Side-chain changes in a minibinder against an HPt domain protein

The target was an alphaproteobacterial protein containing an HPt (histidine phosphotransfer) domain. Its site lay across several helices and mixed aromatic and aliphatic side chains with small polar and charged ones.

Target sequence: MFDRPYFDNQRTAFGDEKIARFLSMFVHELSQRRAALDVAARCGRRQELADHAHAVASVAGSLGFMTLVTIGRRLEEEVAELPADELNDALGEFRQAITAATGVAVGLADEMADEMADGADAGRHASDT

Starting 63-residue binder: MSLYDYMVIILHFQAVIEAKAAGLPPPGYLTPEEYEKYEELAEENEDEIEELMEAFDEMAAAA

Backbone model:
Amino acid sequence: MFDRPYFDNQRTAFGDEKIARFLSMFVHELSQRRAALDVAARCGRRQELADHAHAVASVAGSLGFMTLVTIGRRLEEEVAELPADELNDALGEFRQAITAATGVAVGLADEMADEMADGADAGRHASDT
Amino acid sequence: MSLYDYMVIILHFQAVIEAKAAGLPPPGYLTPEEYEKYEELAEENEDEIEELMEAFDEMAAAA
Repeated sequence: MFDRPYFDNQRTAFGDEKIARFLSMFVHELSQRRAALDVAARCGRRQELADHAHAVASVAGSLGFMTLVTIGRRLEEEVAELPADELNDALGEFRQAITAATGVAVGLADEMADEMADGADAGRHASDT
Repeated sequence: MSLYDYMVIILHFQAVIEAKAAGLPPPGYLTPEEYEKYEELAEENEDEIEELMEAFDEMAAAA
């Protein structure tokens, strides 16, 4: 669940240009953490998984990505003790949450870029996808 | 400190300032220690968040 009112409050506090920069940095970080999660999971490094989940959740909430906070915190708390099949399911859930948050963040950045473009008449028709 | 580290501090600090001003509970994504730290800083130095944002802007411009 993305908290749009919370995110919009951050836009008021920092301005759209700064928040767009923060979103771009967040998207980059999520990509790096996803790759690091895959490596740590293949290597059986459960503490590294916990550390990555912690780092993701810590920043996600500040931008309104509350589902990612919930899932990341649950993984962080449980990763040391979960049986292997349950760990794989939890990692799958977390990866899906990262993918969903990335999509939302990119969409927000695009929406804000259109608003900041000062109503420029692009004229380009894009399909509604 | 990296540009990302500055971003995280700035975002967390602003969230604490707003929660304290509104009388709301600590943001759920912060540890109690982080919340207390930023609460103290907000009471002691109103300009700290602006100083952090200036440092962020300087580092971002240099990148």

All structures and binding effects here were computed, and none was measured in a laboratory.

In the starting model, the binder's first helix laid L3, Y4, M7, V8, I10 and L11 across a largely nonpolar target surface that included F14, F22, M25, V59 and L63. From the following loop, binder Y29 reached target Y6, G61, S62 and V69, while M53, F56 and D57 of the binder's third helix gathered around target K18. Each variant was made from the best design up to that point, called the parent, and all changes were to the binder.

1. With A63Q, the complex was predicted to form more readily. The binder's terminal alanine had no lasting contact with the target, whereas the longer, polar glutamine just reached target R21. That reach may have helped, although so light a touch was a thin explanation. This variant became the parent.

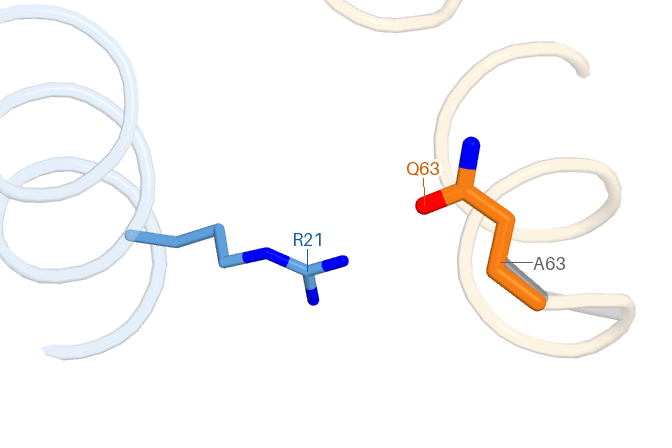
A63Q beside target R21, with the old side chain in gray, the new one in orange and the target in blue. In every panel, a dashed line is a polar contact in that particular model; the text counts only contacts that most of the models share.

2. Y4S+L30I made for a worse binder in the predictions. In the first helix, serine hydrogen-bonded to target E29 but gave up the tyrosine's packing on E29 and V59, while the loop isoleucine only grazed target R73. Binder L11 picked up target Q10, binder H12 moved its hydrogen bond from the backbone of target S58 to that of S62, and binder Y29 lost its bond to target Y6. The new contacts probably did not repay the missing ring, and the parent stayed.

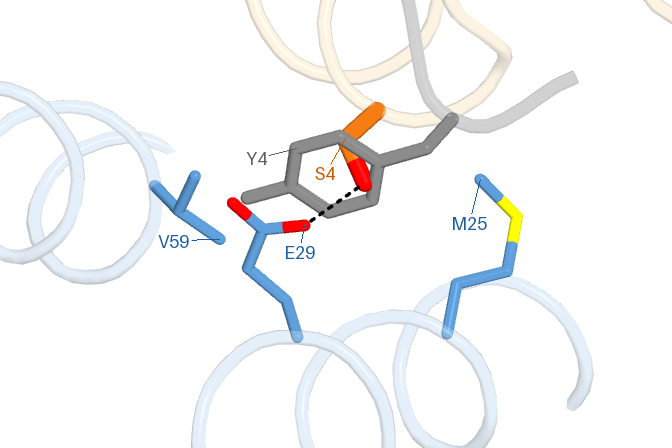
Y4S with target M25, E29 and V59.

3. E18D+Y29F was modelled as about as effective a binder as the parent. In the first helix, the shorter aspartate hydrogen-bonded to target N9, which glutamate had only brushed in the parent's model. In the loop, removing the hydroxyl ended the bond to target Y6, and the ring kept target G61 and S62 while trading Y6 and V69 for S58. The effects may have been small or may have cancelled. Neither change was carried forward from this variant.

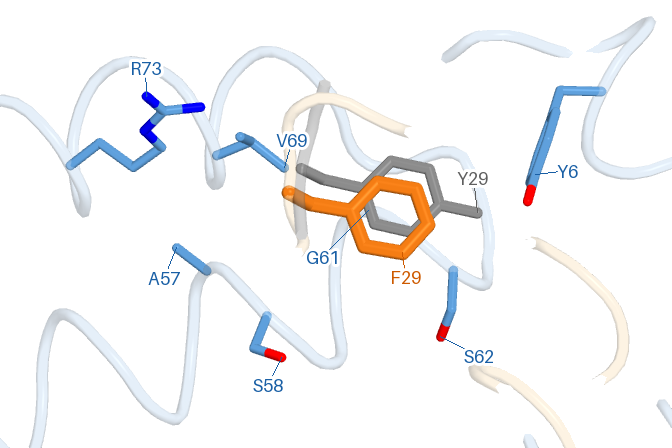
Y29F among target Y6, S58, G61, S62, V69 and R73.

4. After Q14R+Y29F+I49F+F56Y, the complex was expected to form more readily. Arginine kept the glutamine's packing on target F14 and added A13, and binder F29 sat as in variant 3. In the third helix, F49 reached target F14 where isoleucine had made no stable contact, and Y56 kept the old ring's contacts with target K18, F22 and M25. Fuller burial of target F14 was a plausible reason, but no single change could be credited. All four entered the parent.

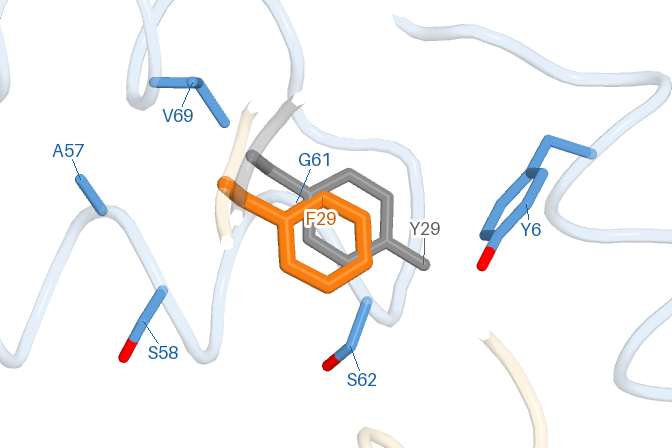
Y29F with target Y6, A57, S58, G61, S62 and V69.

5. I10Q+H12N gave a far worse predicted binder, so the parent stood. Both first-helix changes added hydrogen bonds: glutamine to target K18 while still lying on F14, and asparagine to target S62 while retaining the bond to the S58 backbone. However, binder M53 came away from target F14 and K18, and binder L3 from target M25. Burying an amide means stripping away its water, and that cost, with the lost packing, probably outweighed the extra bonds.

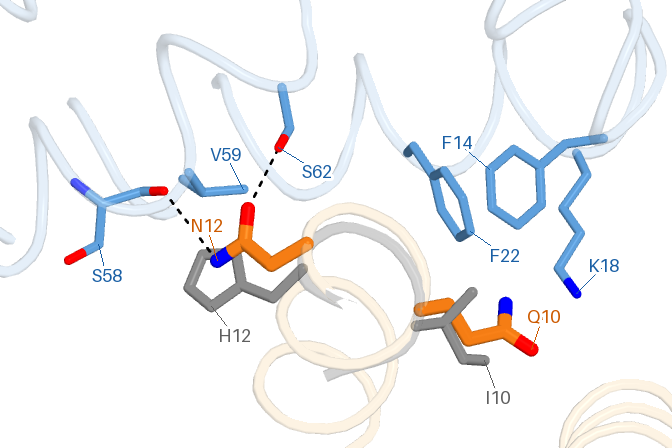
I10Q+H12N with target F14, K18, S58 and S62.

6. A15L+E34F+D57E+A60E was computed to be a much weaker binder than the parent and was dropped. It could not be placed reliably on the target, so its contacts were unknown. Previously, binder A15, E34 and A60, one in each helix, had lightly touched target Y6, H54 and R21 respectively, and binder D57 had formed a salt bridge with target K18. Crowding by the leucine or a disturbed salt bridge were possible causes.

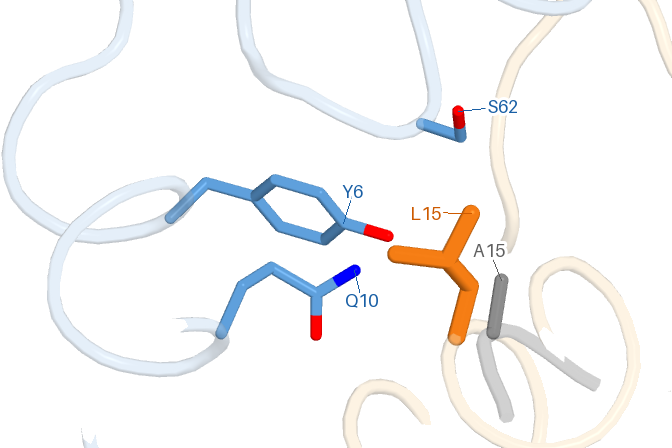
A15L laid onto the parent's pose, near target Y6, Q10 and S62.

7. With R14A+A15L+F29Y+E34Q, the complex was predicted to form far less readily, and the parent was kept. No dependable pose emerged. Alanine removed the long side chain that had covered target A13 and F14, and glutamine replaced an acid skimming target H54. Tyrosine at binder position 29 had served in earlier parents, making it a less likely culprit. Sharing A15L with variant 6 suggested limited room near target Y6, although both variants also replaced binder E34.

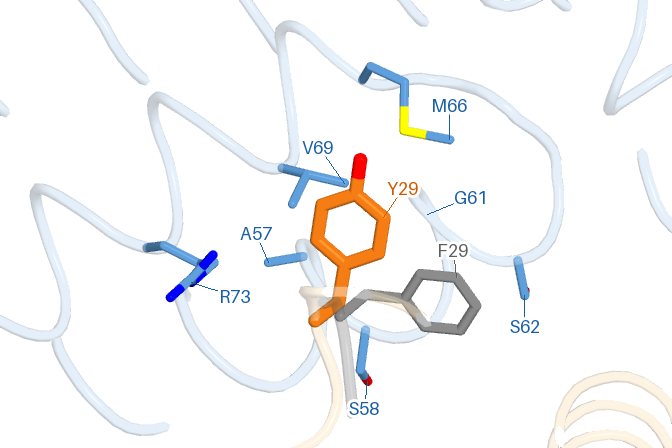
F29Y overlaid on the parent's pose, with target S58, G61, S62, M66 and V69.

8. L3I+L11F+H12I+Y56H made for a far worse computed binder, with no trustworthy pose, and was discarded. In the parent, binder L11 had nestled among target F14, F22, S62 and L63, where a rigid phenyl ring may not have fitted. Isoleucine also could not reproduce the histidine's hydrogen bond to target S58. The other changes reshaped the leucine on target M25 and put a smaller, more polar ring where tyrosine had covered target K18, F22 and M25.

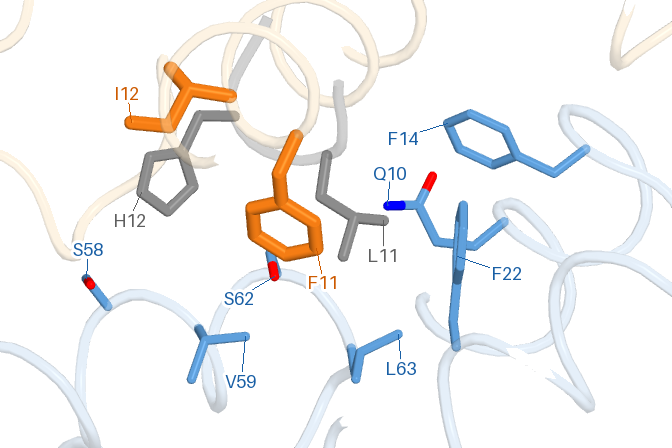
L11F+H12I laid onto the parent's pose, with target F14, F22, S58, S62 and L63.

9. L3A+A15S was a weaker predicted binder than the parent and was not kept. Serine turned a faint contact with target Y6 into a hydrogen bond, and binder I10 gained target F22. Near the start of the first helix, though, alanine scarcely reached target M25, against which leucine had packed. Lost nonpolar contact may again have mattered more than an added bond, though the serine could have carried its own cost.

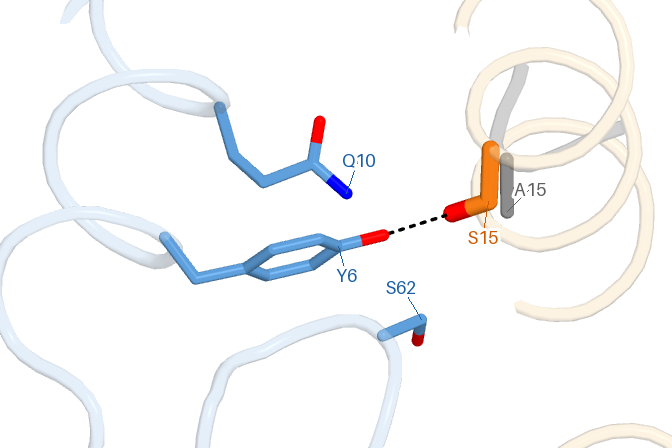
A15S with target Y6, Q10 and S62.

10. After Y4W+L11I+R14T+T31S, the complex was expected to form much less readily, leaving the parent in place. Tryptophan added target F26 and V59 to the tyrosine's contacts with M25 and E29, and binder I10 gained target F22. Meanwhile, isoleucine at position 11 lost target L63, threonine lost target A13, and the loop serine lost a slight touch on target H54. Isoleucine and threonine branch close to the backbone and suit helices less well than the residues they replaced, which may have compounded those losses.

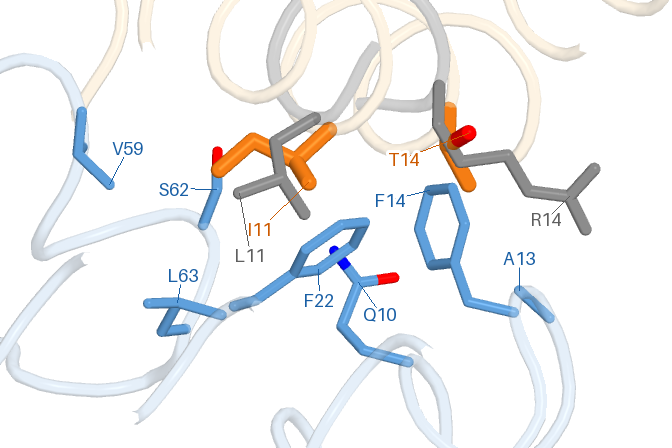
L11I+R14T with target A13, F14, F22, S62 and L63.

11. L3V+Y4H+R14Y+E18A made for a far worse binder in the modelling and was set aside. The binder shifted on the target. Valine lost target M25, while histidine left M25 to hydrogen-bond with target E29 and S58. Tyrosine lay against target F14, K18 and F22, and alanine touched target F14 and bonded to N9 through its backbone. Binder M7 slid off target F22 toward F26, and binder V8 and I10 lost target V59 and F14 respectively. The new contacts apparently could not replace the first helix's original seating.

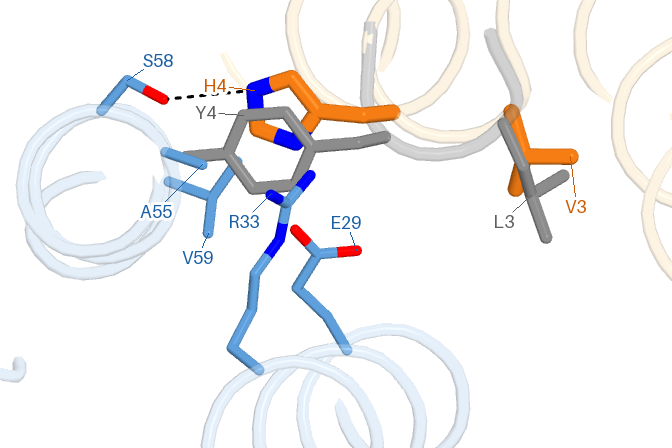
L3V+Y4H with the parent laid onto the new pose, near target E29, A55, S58 and V59.

12. H12M+K20L was predicted to be a stronger binder than the parent. Methionine exchanged the histidine's hydrogen bond to the target S58 backbone for packing against that residue, a fit its flexible, unbranched chain may have eased. Position 20 had no persistent target contact before or after, so any contribution from leucine was presumably indirect. Binder Q63 also gained a hydrogen bond to target R21, while binder R14 lost target A13. The two changes were not tested separately, and both entered the parent.

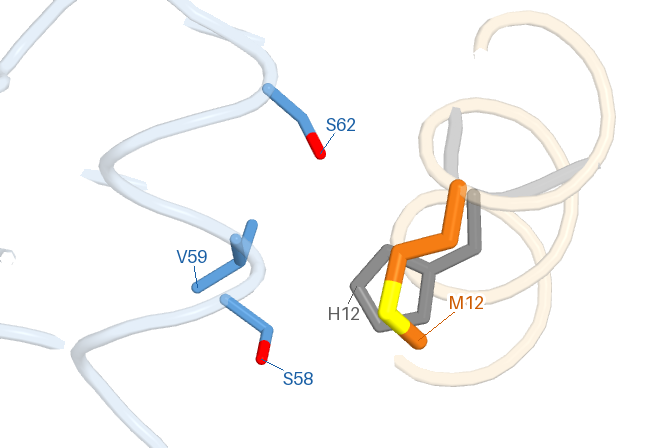
H12M with target S58, V59 and S62.

13. With L11T+E18K+F29E+E34Q, the complex was computed to form far less readily, and the parent remained. The binder's placement was uncertain. In the parent, F29 had rested on target Y6, G61, S62, M66 and V69, an uncharged patch probably ill suited to glutamate. Threonine shortened the central leucine, lysine reversed the charge of the residue bonded to target N9, and glutamine neutralized binder E34, which by then bonded to target S58.

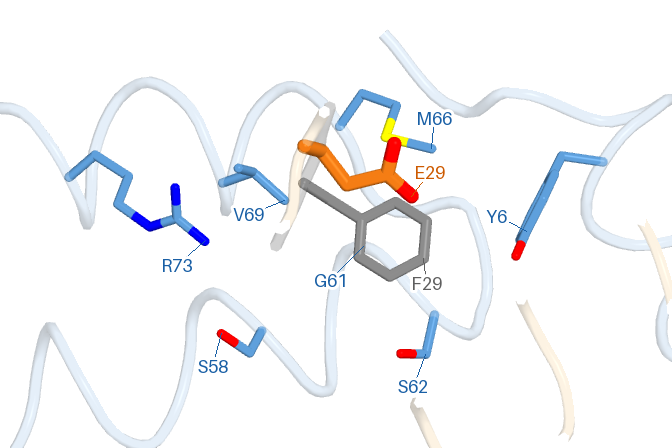
F29E overlaid on the parent's pose, with target Y6, G61, S62, M66 and V69.

14. L3I+Y4R+M7F+F29R gave a much worse predicted binder and was not adopted. No reliable arrangement was found to explain it. Binder L3, Y4 and M7 had all packed on target M25, with M7 also on target F22, so that cluster was reshaped at once. Arginine at position 29 put charge where the phenyl ring had been, and it may have been repelled by nearby target R73.

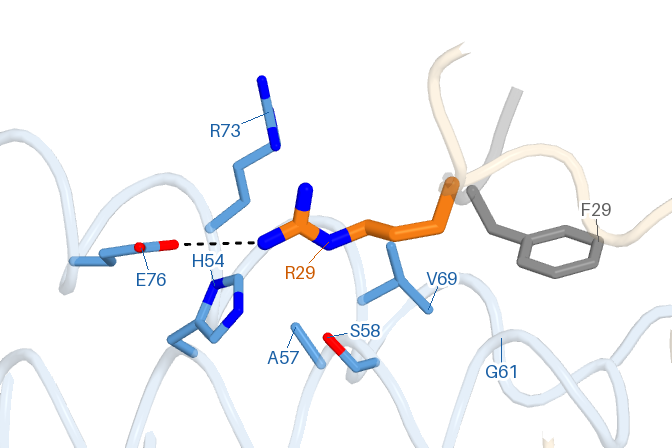
F29R with target H54, G61, V69, R73 and E76.

15. L3F+Y4K+R14V+T31Q was modelled as a far weaker binder than the parent and was rejected. Without a credible pose, only the old contacts offered clues. Phenylalanine added bulk at a contact with target M25, and lysine, though opposite in charge to target E29, removed the ring that had lain there. Valine shortened a side chain covering target F14, while the replaced loop threonine had only brushed target H54 and R73.

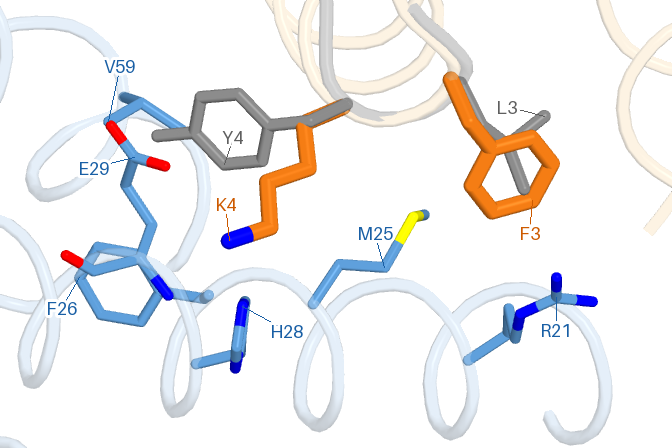
L3F+Y4K laid onto the parent's pose, with target R21, M25, F26 and E29.

16. After Y4I+I10F+L30Q+M53Y, the complex was expected to form much less readily, and the parent was retained. The pose was again unresolved. Binder I10 and M53 had both packed on target F14, with M53 also on target K18, so two new rings may have overfilled that region. Isoleucine removed the aromatic contact with target M25 and E29, and glutamine replaced a loop leucine that had skimmed target S58 and R73.

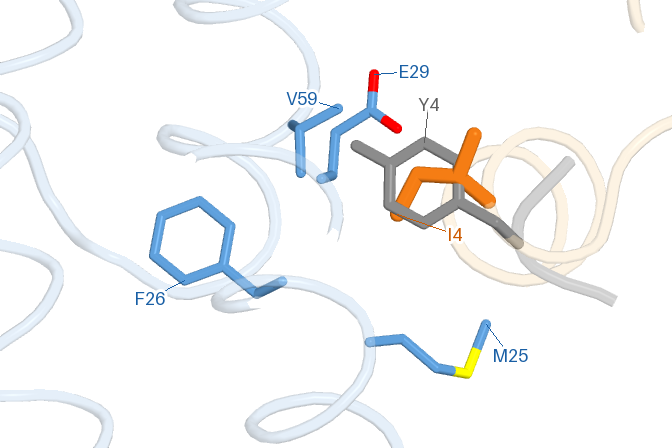
Y4I with target M25, F26, E29 and V59.

The best design overall was variant 12, predicted to be a far better binder than the start. It carried H12M+Q14R+K20L+Y29F+I49F+F56Y+A63Q.

Final sequence: MSLYDYMVIILMFRAVIEALAAGLPPPGFLTPEEYEKYEELAEENEDEFEELMEAYDEMAAAQ

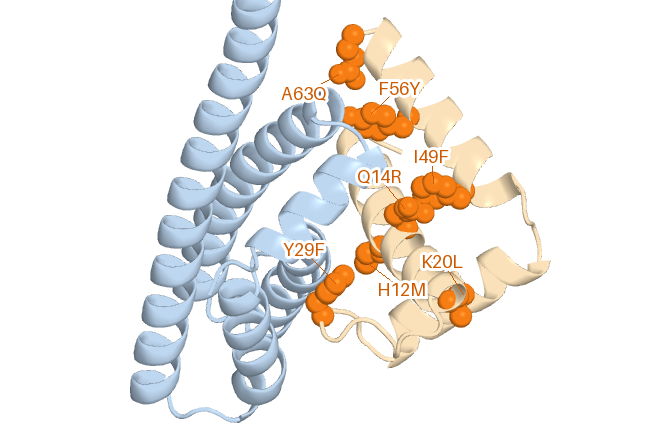
The final complex, with the target in pale blue, the binder in pale orange and side chains that differ from the start as orange spheres.

For this target, the predictions favored a nonpolar face on the binder's first helix: L3, Y4 and M7 over target M25, V8 on target V59, and I10 and L11 against target F14, with that leucine also reaching target F22 and L63. Around this core, the favored binder had a flexible methionine at 12, a long side chain at 14, and F49 and M53 further enclosing target F14. It kept aromatic rings at 29, over target G61 and S62, and at 56, beside target F22. Polar binder residues supplied the remaining links: E18 to target N9, E34 to target S58, D57 to target K18 and Q63 to target R21.

The predictions disfavored variants that replaced binder L3, Y4 or L11, put an amide or a ring at 10, placed leucine at 15, or introduced charge at 29. Those changes always came with others, so each warning remained an inference. More broadly, the predictions favored preserving the nonpolar packing over adding hydrogen bonds at its expense.